Target, an antibiotic biosynthesis monooxygenase from Mucilaginibacter (possibly a single domain): MSISVVASLECRRDAGNVLSAELRKLVIASQKEDGCINCQVYQSQDQPSHFFIEEEWADDAMLKKHRQTRHYKYFTHILPALLNHPADVKVHKRLN

Starting nanobody, numbered sequentially rather than by an antibody scheme: EVQLVESGGGLVQAGGSLRLSCVASGINLDDRLLAWYRQPPGNERDWVATIFRDRTSIADSVKGRFTVSRDNAKNTLYLQMNSLEPEDTATYYCWDPSNGIWGQGTLVTVSS

The two are predicted to dock like this:
């Protein structure tokens, strides 16, 4: 059963370009992982400091493996310096 | 052309202090996200600290003992290490994620 992950990020006003660049690197690396069905990042048009990550993983084991990768860990180390508050990360089961 | 050079490592007694420097060339540090990592002997690199402009984040294992800062006029990143413990023995690296560039590292040895 696939696992959907949705993350909402609100960056500091001066961090948008840096966060955007790091998100694009994370997406490229994540898309190469086994079990990655989908990974996309978005920036809000109305609120440019707001970003949204949408992921789908083949199962819970693949999501756990993703969170142990060097590219994921590096991303988590840099985020607190770029965000106004901790990222809001939600895990869902896909219903359709 | 982009280069990071660490210095300031050495042998220090437990409880002592050291200040590491990372001098950058080929980039302007002002608007860059930068990090310190360390590699204990026989182990993988561990994250130590991140700095972006006026915001810093410090690993829990060294929080309260290590401080990261920068001097943009000197294009230099600093790591102030206080209350050093033998477990802090490692090669310390500065890291620029945007260019994928590591420094060559500076060795810190903390004797008991």
């Amino acid at each position: 059963m696939s696992i959907s992950v949705v993350a909402s990020l609100e960056c500091r006003r001066d961090a948008g370009n840096v966060l955007s660049a790091e998100l694009r690197k994370l997406v490229i690396a994540s898309q190469k992982e086994d079990g990655c069905i989908n990974c996309q990042v978005y920036q809000s048009q109305d609120q440019p400091s707001h970003f949204f990550i949408e992921e789908e993983w083949a199962d819970d084991a693949m999501l756990k493996k993703h969170r142990q990768t060097r590219h994921y860990k590096y991303f988590t180390h840099i985020l607190p310096a770029l965000l106004n508050h901790p990222a809001d990360v939600k895990v869902h089961k896909r219903l359709n | 052309e982009v280069q990071l050079v660490e210095s300031g490592g050495g042998l220090v007694q437990a409880g002592g202090s050291l200040r590491l420097s990372c001098v950058a060339s080929g980039i302007n540090l002002d608007d860059r996200l930068l990090a310190w990592y360390r590699q204990p002997p026989g182990n993988e690199r561990d994250w130590v600290a991140t700095i972006f402009r006026d915001r810093t984040s410090i690993a829990d294992s060294v929080k309260g003992r290590f401080t990261v800062s920068r001097d943009n006029a000197k294009n230099t990143l600093y790591l102030q290490m206080n209350s050093l413990e033998p477990e802090d023995t490692a090669t310390y690296y500065c890291w620029d994620p945007s260019n994928g560039i590591w420094g060559q590292g500076t060795l810190v040895t903390v004797s008991s």

The target site combines helical residues, including Val18, Glu22, Lys25 and a stretch from Tyr74 to Leu82, with the loop residues Arg12, Asp14 and Leu83. The nanobody approaches mainly through CDR2, with further contacts from CDR1, CDR3 and the framework. All structures and effects below come from computational prediction, not measurement. Each candidate is built from, and compared with, the best design so far, called the reference. Mutated residues are always the binder's.

What Ser57 to Asn (CDR2) and Pro97 to Ser (CDR3) produce is tighter predicted binding. Ser57 only grazes target Pro80, whereas Asn57 rests against it and hydrogen bonds to the target backbone at His77. Ser97 keeps proline's backbone bond to target Lys25 and adds a hydrogen bond to Glu22. Binder Leu33 also trades contact with target Leu82 for Glu22. Either new polar side chain could explain the gain, and both enter the reference.

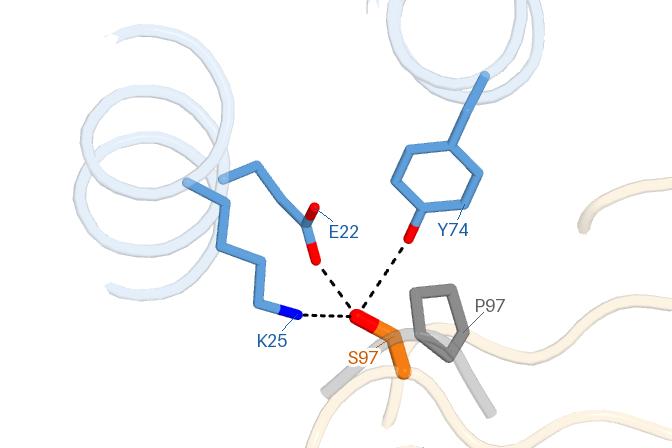
Pro97 to Ser near target Glu22, Lys25 and Tyr74, with the old side chain gray, the new one orange and target residues blue. These views use one predicted model apiece and draw its polar contacts as dashes; the text follows the consensus of the predictions, so the two can differ.

With Arg53 to Ala and Arg55 to Thr, both in CDR2, the binder is predicted to hold the target less firmly. Ala53 gives up a salt bridge to target Asp14. Thr55 replaces a like-charge approach to target Arg12 with a hydrogen bond, but loses the bond to the Leu83 backbone. The losses apparently outweigh that relief, and neither mutation is kept.

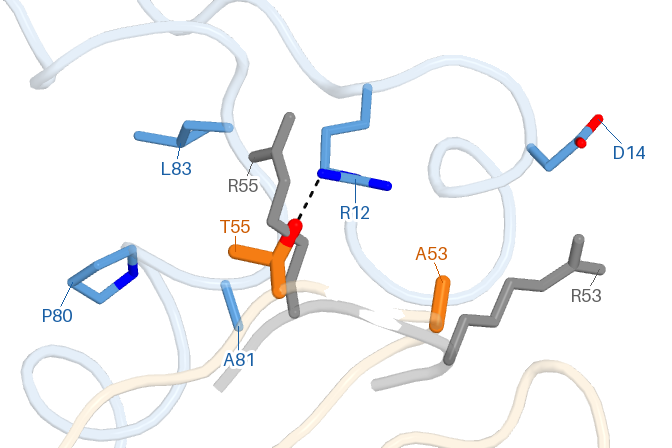
Arg55 to Thr and Arg53 to Ala, with target Arg12, Asp14, Ala81 and Leu83.

If Asp54 to Gly, Arg55 to Lys and, in CDR3, Trp95 to Leu are introduced, the reference is roughly matched in predicted binding. Gly54 forfeits a salt bridge to target Arg12, while Lys55 retains arginine's contacts with Arg12, Ala81 and Leu83. Leu95 loses a faint touch on target Tyr74, and binder Ser97 loses its hydrogen bonds. New backbone bonds from binder Phe52 and Arg53 to Arg12 may compensate. The reference is unchanged.

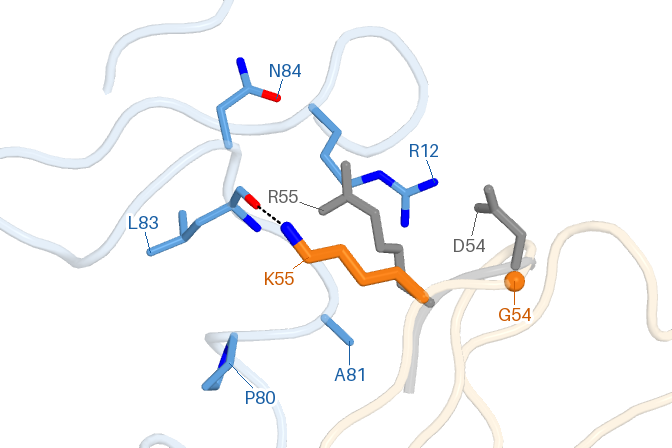
Arg55 to Lys and Asp54 to Gly, with target Arg12, Ala81 and Leu83.

Leu33 to Phe (CDR1) and Thr50 to Asn (CDR2) produce far weaker predicted binding, with no reliably placed complex. In the reference, Leu33 lies against target Val18, Glu22 and Ile78, while Thr50 touches Ile78 and hydrogen bonds to the His77 backbone. Larger side chains may crowd this shared surface. Both are discarded.

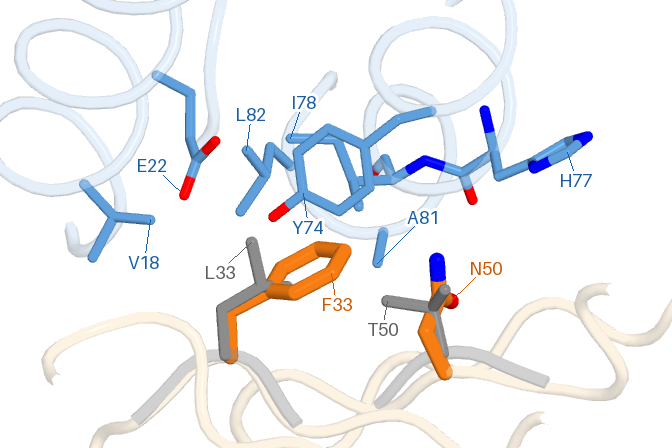
Leu33 to Phe and Thr50 to Asn, overlaid on the reference pose near target Val18, His77 and Ile78.

With Arg53 to Glu and Asn57 to Glu, the modelled hold on the target is much weaker, and its geometry uncertain. Glu53 would face target Asp14 with a like charge, and Glu57 lacks the amide that can donate a hydrogen bond to the His77 backbone. Either could be responsible, and the reference stands.

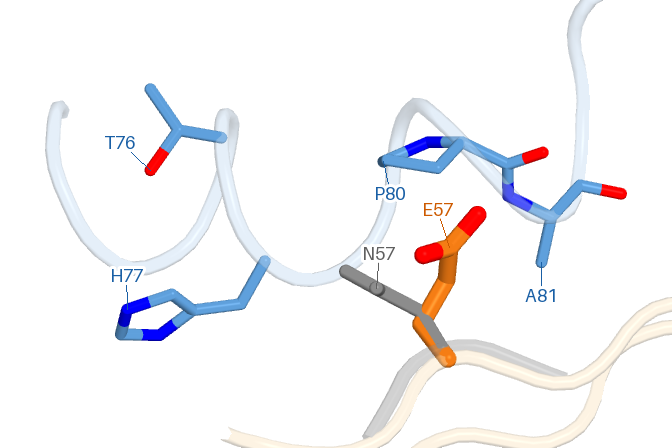
Asn57 to Glu, overlaid on the reference pose near target His77, Pro80 and Ala81.

If Thr50 to Ser is made alone, the reference remains by far the better predicted binder. Serine keeps both the hydrogen bond to the target's His77 backbone and the contact with Ile78, so the contacts do not explain the drop. Threonine's methyl group may fill space or orient the hydroxyl. Thr50 is retained.

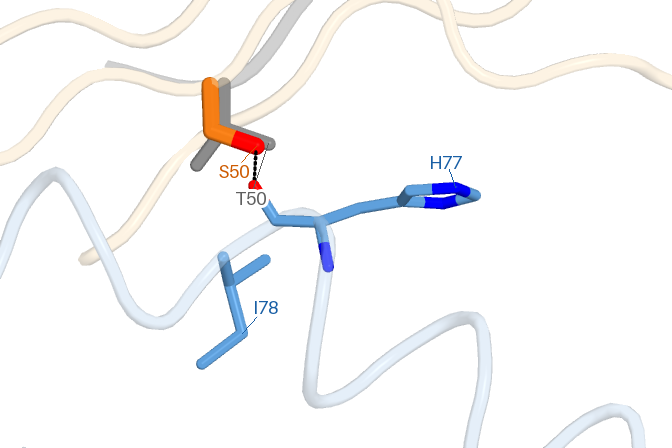
Thr50 to Ser beside target His77 and Ile78.

What Phe52 to Ile, Arg53 to Pro and Asn57 to Lys produce is a large fall in predicted binding, leaving no dependable arrangement. The candidate removes the ring covering target Asp14, Ala15, Val18 and Leu82, along with the Asp14 salt bridge and the asparagine's bond to His77. Proline may also distort CDR2. These effects cannot be separated, and none of the mutations is kept.

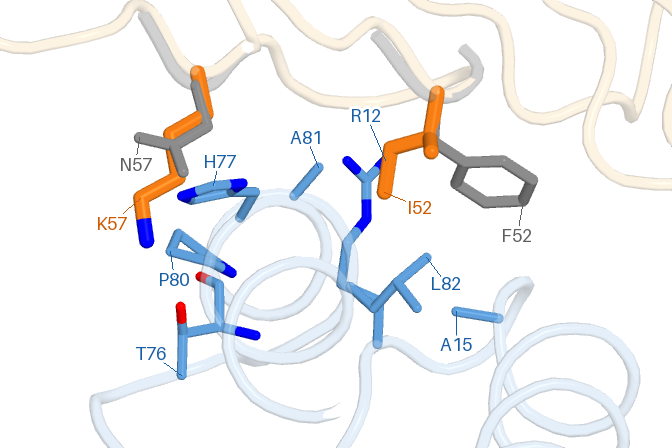
Phe52 to Ile and Asn57 to Lys, overlaid on the reference pose near target Ala15, His77, Pro80 and Leu82.

With Gly100 to Asp in CDR3, the binder is expected to hold the target more firmly. Neither residue makes lasting contact with the target, so the effect seems indirect, perhaps through a less flexible loop. Framework Tyr37 now meets target Tyr74 and hydrogen bonds to His77, and binder Leu33 regains target Leu82, although binder Asn57 loses its bond to His77. Asp100 joins the reference.

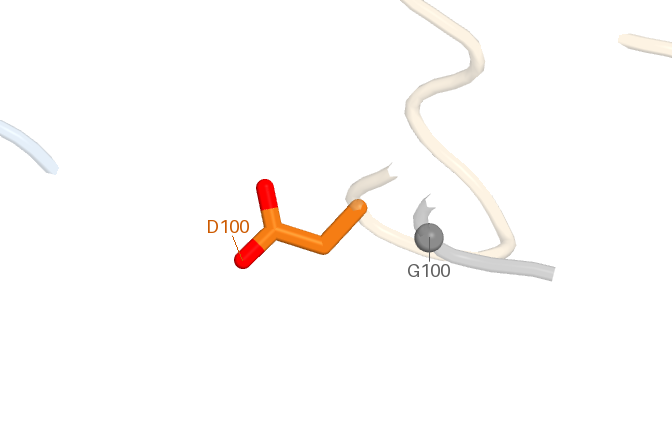
Gly100 to Asp, with no target residue near enough to be drawn.

If Thr50 to Lys, Arg53 to Val and Ser97 to Asn are combined, the reference binds far better in the prediction, and the candidate cannot be positioned with confidence. The replaced residues contact target His77 and Ile78, Asp14, and Glu22 and Lys25, respectively. Given the serine result, position 50 is a plausible but unproven cause. The candidate is dropped.

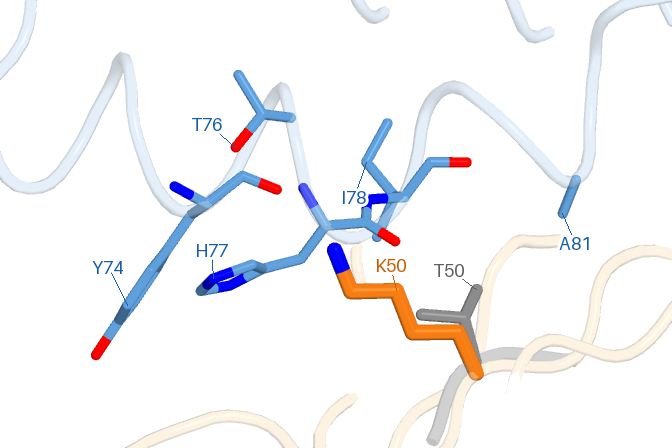
Thr50 to Lys, overlaid on the reference pose near target Tyr74, His77 and Ile78.

Phe52 to Trp, Asn57 to Ile and, in CDR3, Ser98 to Lys produce tighter computed binding. The larger ring of Trp52 keeps phenylalanine's contacts and extends to target Arg12. Ile57 gives up a hydrogen bond to the target's Ala81 backbone but still lies against Pro80 and Ala81, nonpolar residues that suit it. Lys98, like serine, only brushes target Glu22 and Lys25. Binder Asp54 also no longer sits close to the like charge of target Asp14. Better nonpolar coverage is a plausible explanation, although no mutation is isolated. All three are carried forward.

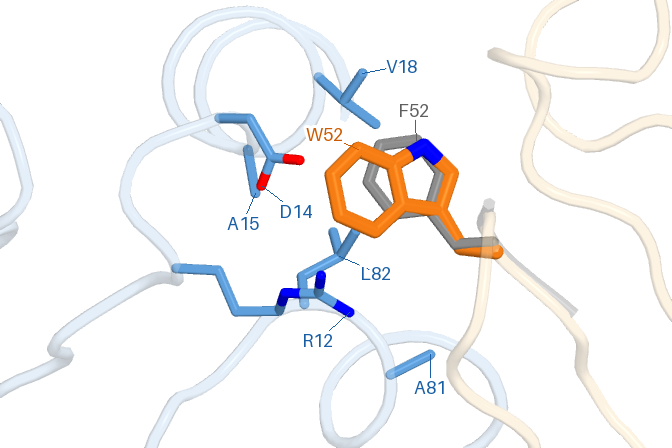
Phe52 to Trp among target Arg12, Asp14, Ala15, Val18 and Leu82.

With Leu33 to Lys, the binder's predicted grip is far weaker, and no credible complex emerges. Leucine sits against target Val18, Glu22, Ile78 and Leu82. Although Glu22 offers an opposite charge, the surface is mostly hydrophobic, and burying lysine there is probably costly. Leu33 stays.

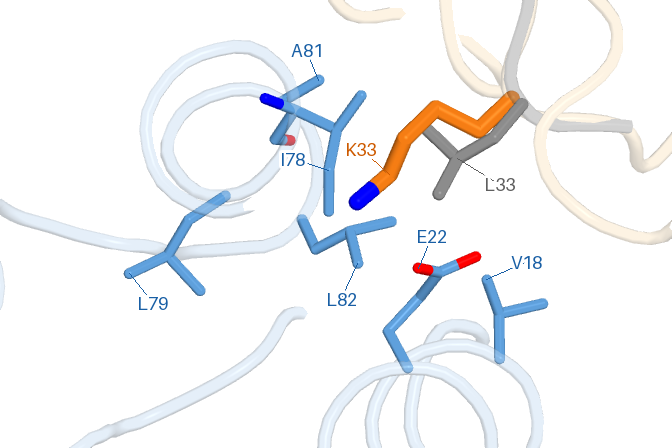
Leu33 to Lys, overlaid on the reference pose near target Val18, Glu22, Ile78 and Leu82.

If Arg55 to Glu is introduced, the reference is about equalled in predicted binding. Glu55 turns the like-charge approach to target Arg12 into a salt bridge. However, arginine's hydrogen bonds to the Pro80 and Leu83 backbone disappear, as does binder Asp54's own bridge to Arg12. The exchanges appear to cancel, and Arg55 remains.

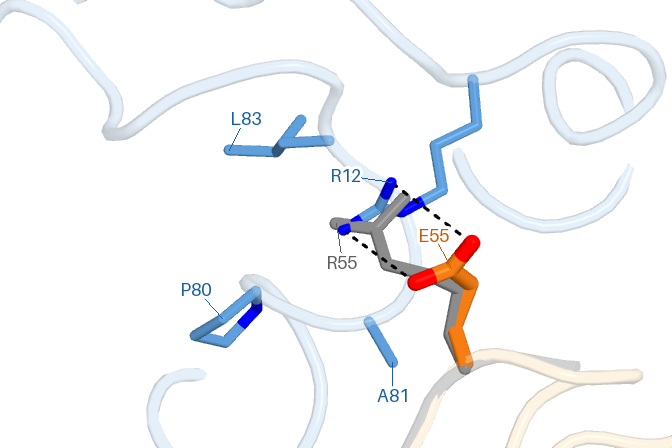
Arg55 to Glu, with target Arg12, Pro80, Ala81 and Leu83.

What Asp31 to Ser (CDR1), Thr50 to Ile and Ser97 to Asp produce is much weaker predicted binding, without a trustworthy docking geometry. Asp31 has no persistent target contact to lose. Ile50 lacks the hydroxyl that bonds to the target's His77 backbone, and Asp97 would put a negative charge by target Glu22, where serine hydrogen bonds. Both are plausible causes, and the reference is retained.

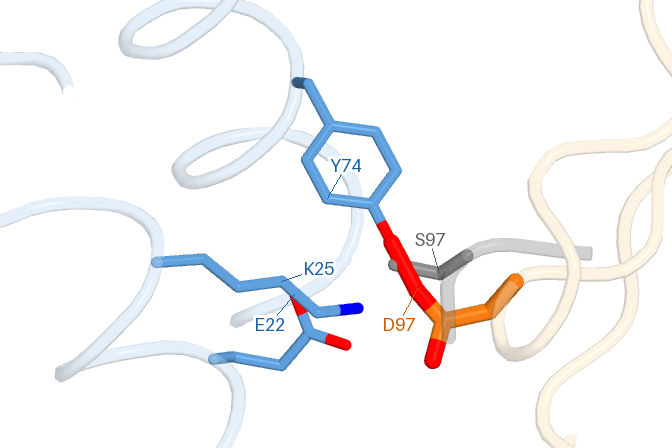
Ser97 to Asp near target Glu22, Lys25 and Tyr74.

With Asp54 to Gly, Arg55 to Tyr and Lys98 to Tyr, the binder is modelled to hold the target about as firmly. Tyr55 leans on target Arg12 without charge repulsion, and Tyr98 reaches target Ala21. Against this, the Asp54 salt bridge, the Arg55 hydrogen bonds and binder Trp52's contact with target Val18 are lost. The mutations are not adopted.

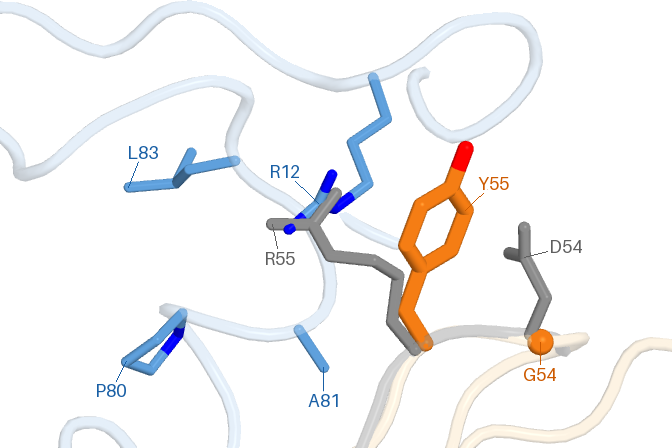
Arg55 to Tyr and Asp54 to Gly, with target Arg12, Pro80, Ala81 and Leu83.

If Asp54 to Gly is made alone, predicted binding again stays level with the reference. The salt bridge to target Arg12 disappears and nothing replaces it, suggesting that it contributes little net stability. Asp54 is left in place.

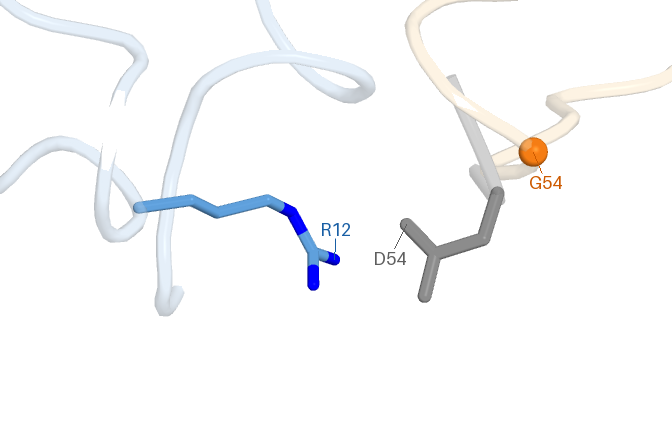
Asp54 to Gly beside target Arg12.

Trp52 to Asp and Ile57 to Lys produce a steep loss of predicted binding, and the complex is no longer well defined. Asp52 would replace the broad ring over target Ala15, Val18 and Leu82 with a small acid near Asp14. Lys57 would bring a charge to target Pro80 and Ala81. Both changes plausibly spoil nonpolar contacts, and neither is kept.

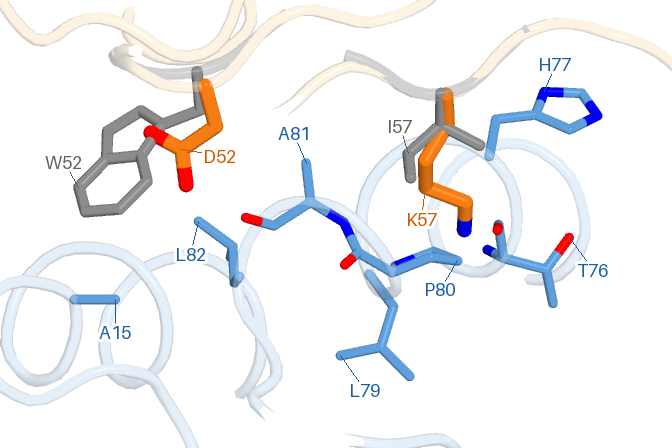
Trp52 to Asp and Ile57 to Lys, overlaid on the reference pose near target Ala15, Pro80, Ala81 and Leu82.

The best design overall carries Phe52 to Trp, Ser57 to Ile (by way of Asn), Pro97 to Ser, Ser98 to Lys and Gly100 to Asp. It is predicted to bind far better than the starting nanobody, through a confidently modelled interface.

Final sequence: EVQLVESGGGLVQAGGSLRLSCVASGINLDDRLLAWYRQPPGNERDWVATIWRDRTIIADSVKGRFTVSRDNAKNTLYLQMNSLEPEDTATYYCWDSKNDIWGQGTLVTVSS

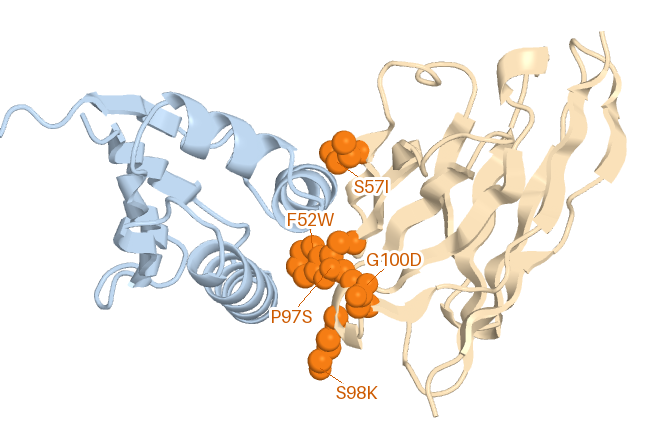
The final complex, with the target pale blue, the binder pale orange and side chains that differ from the start as orange spheres.

The predictions favor a binder that covers the target's hydrophobic Val18, Ile78 and Leu82, using leucine at position 33 and a large aromatic at 52, and that anchors to the His77 backbone through threonine at 50. Positions 33 and 50 have the most direct support, since single mutations at each are strongly disfavored. The evidence for 52, and for isoleucine or asparagine at 57 beside target Pro80, comes from combined mutations. The same is true of Arg53 opposite target Asp14 and Ser97 between target Glu22 and Lys25. Binder Tyr37, Trp47, Trp95 and Trp102 supply aromatic contacts around target Tyr74 and His77, and Asp100 appears to help indirectly.

Binder positions 54 and 55, facing target Arg12, are more forgiving, and neither removing the salt bridge nor shifting it makes much predicted difference. The predictions argue against even a conservative change at Thr50, against charged side chains on the hydrophobic patch and, less directly, against acids facing target Asp14 or Glu22.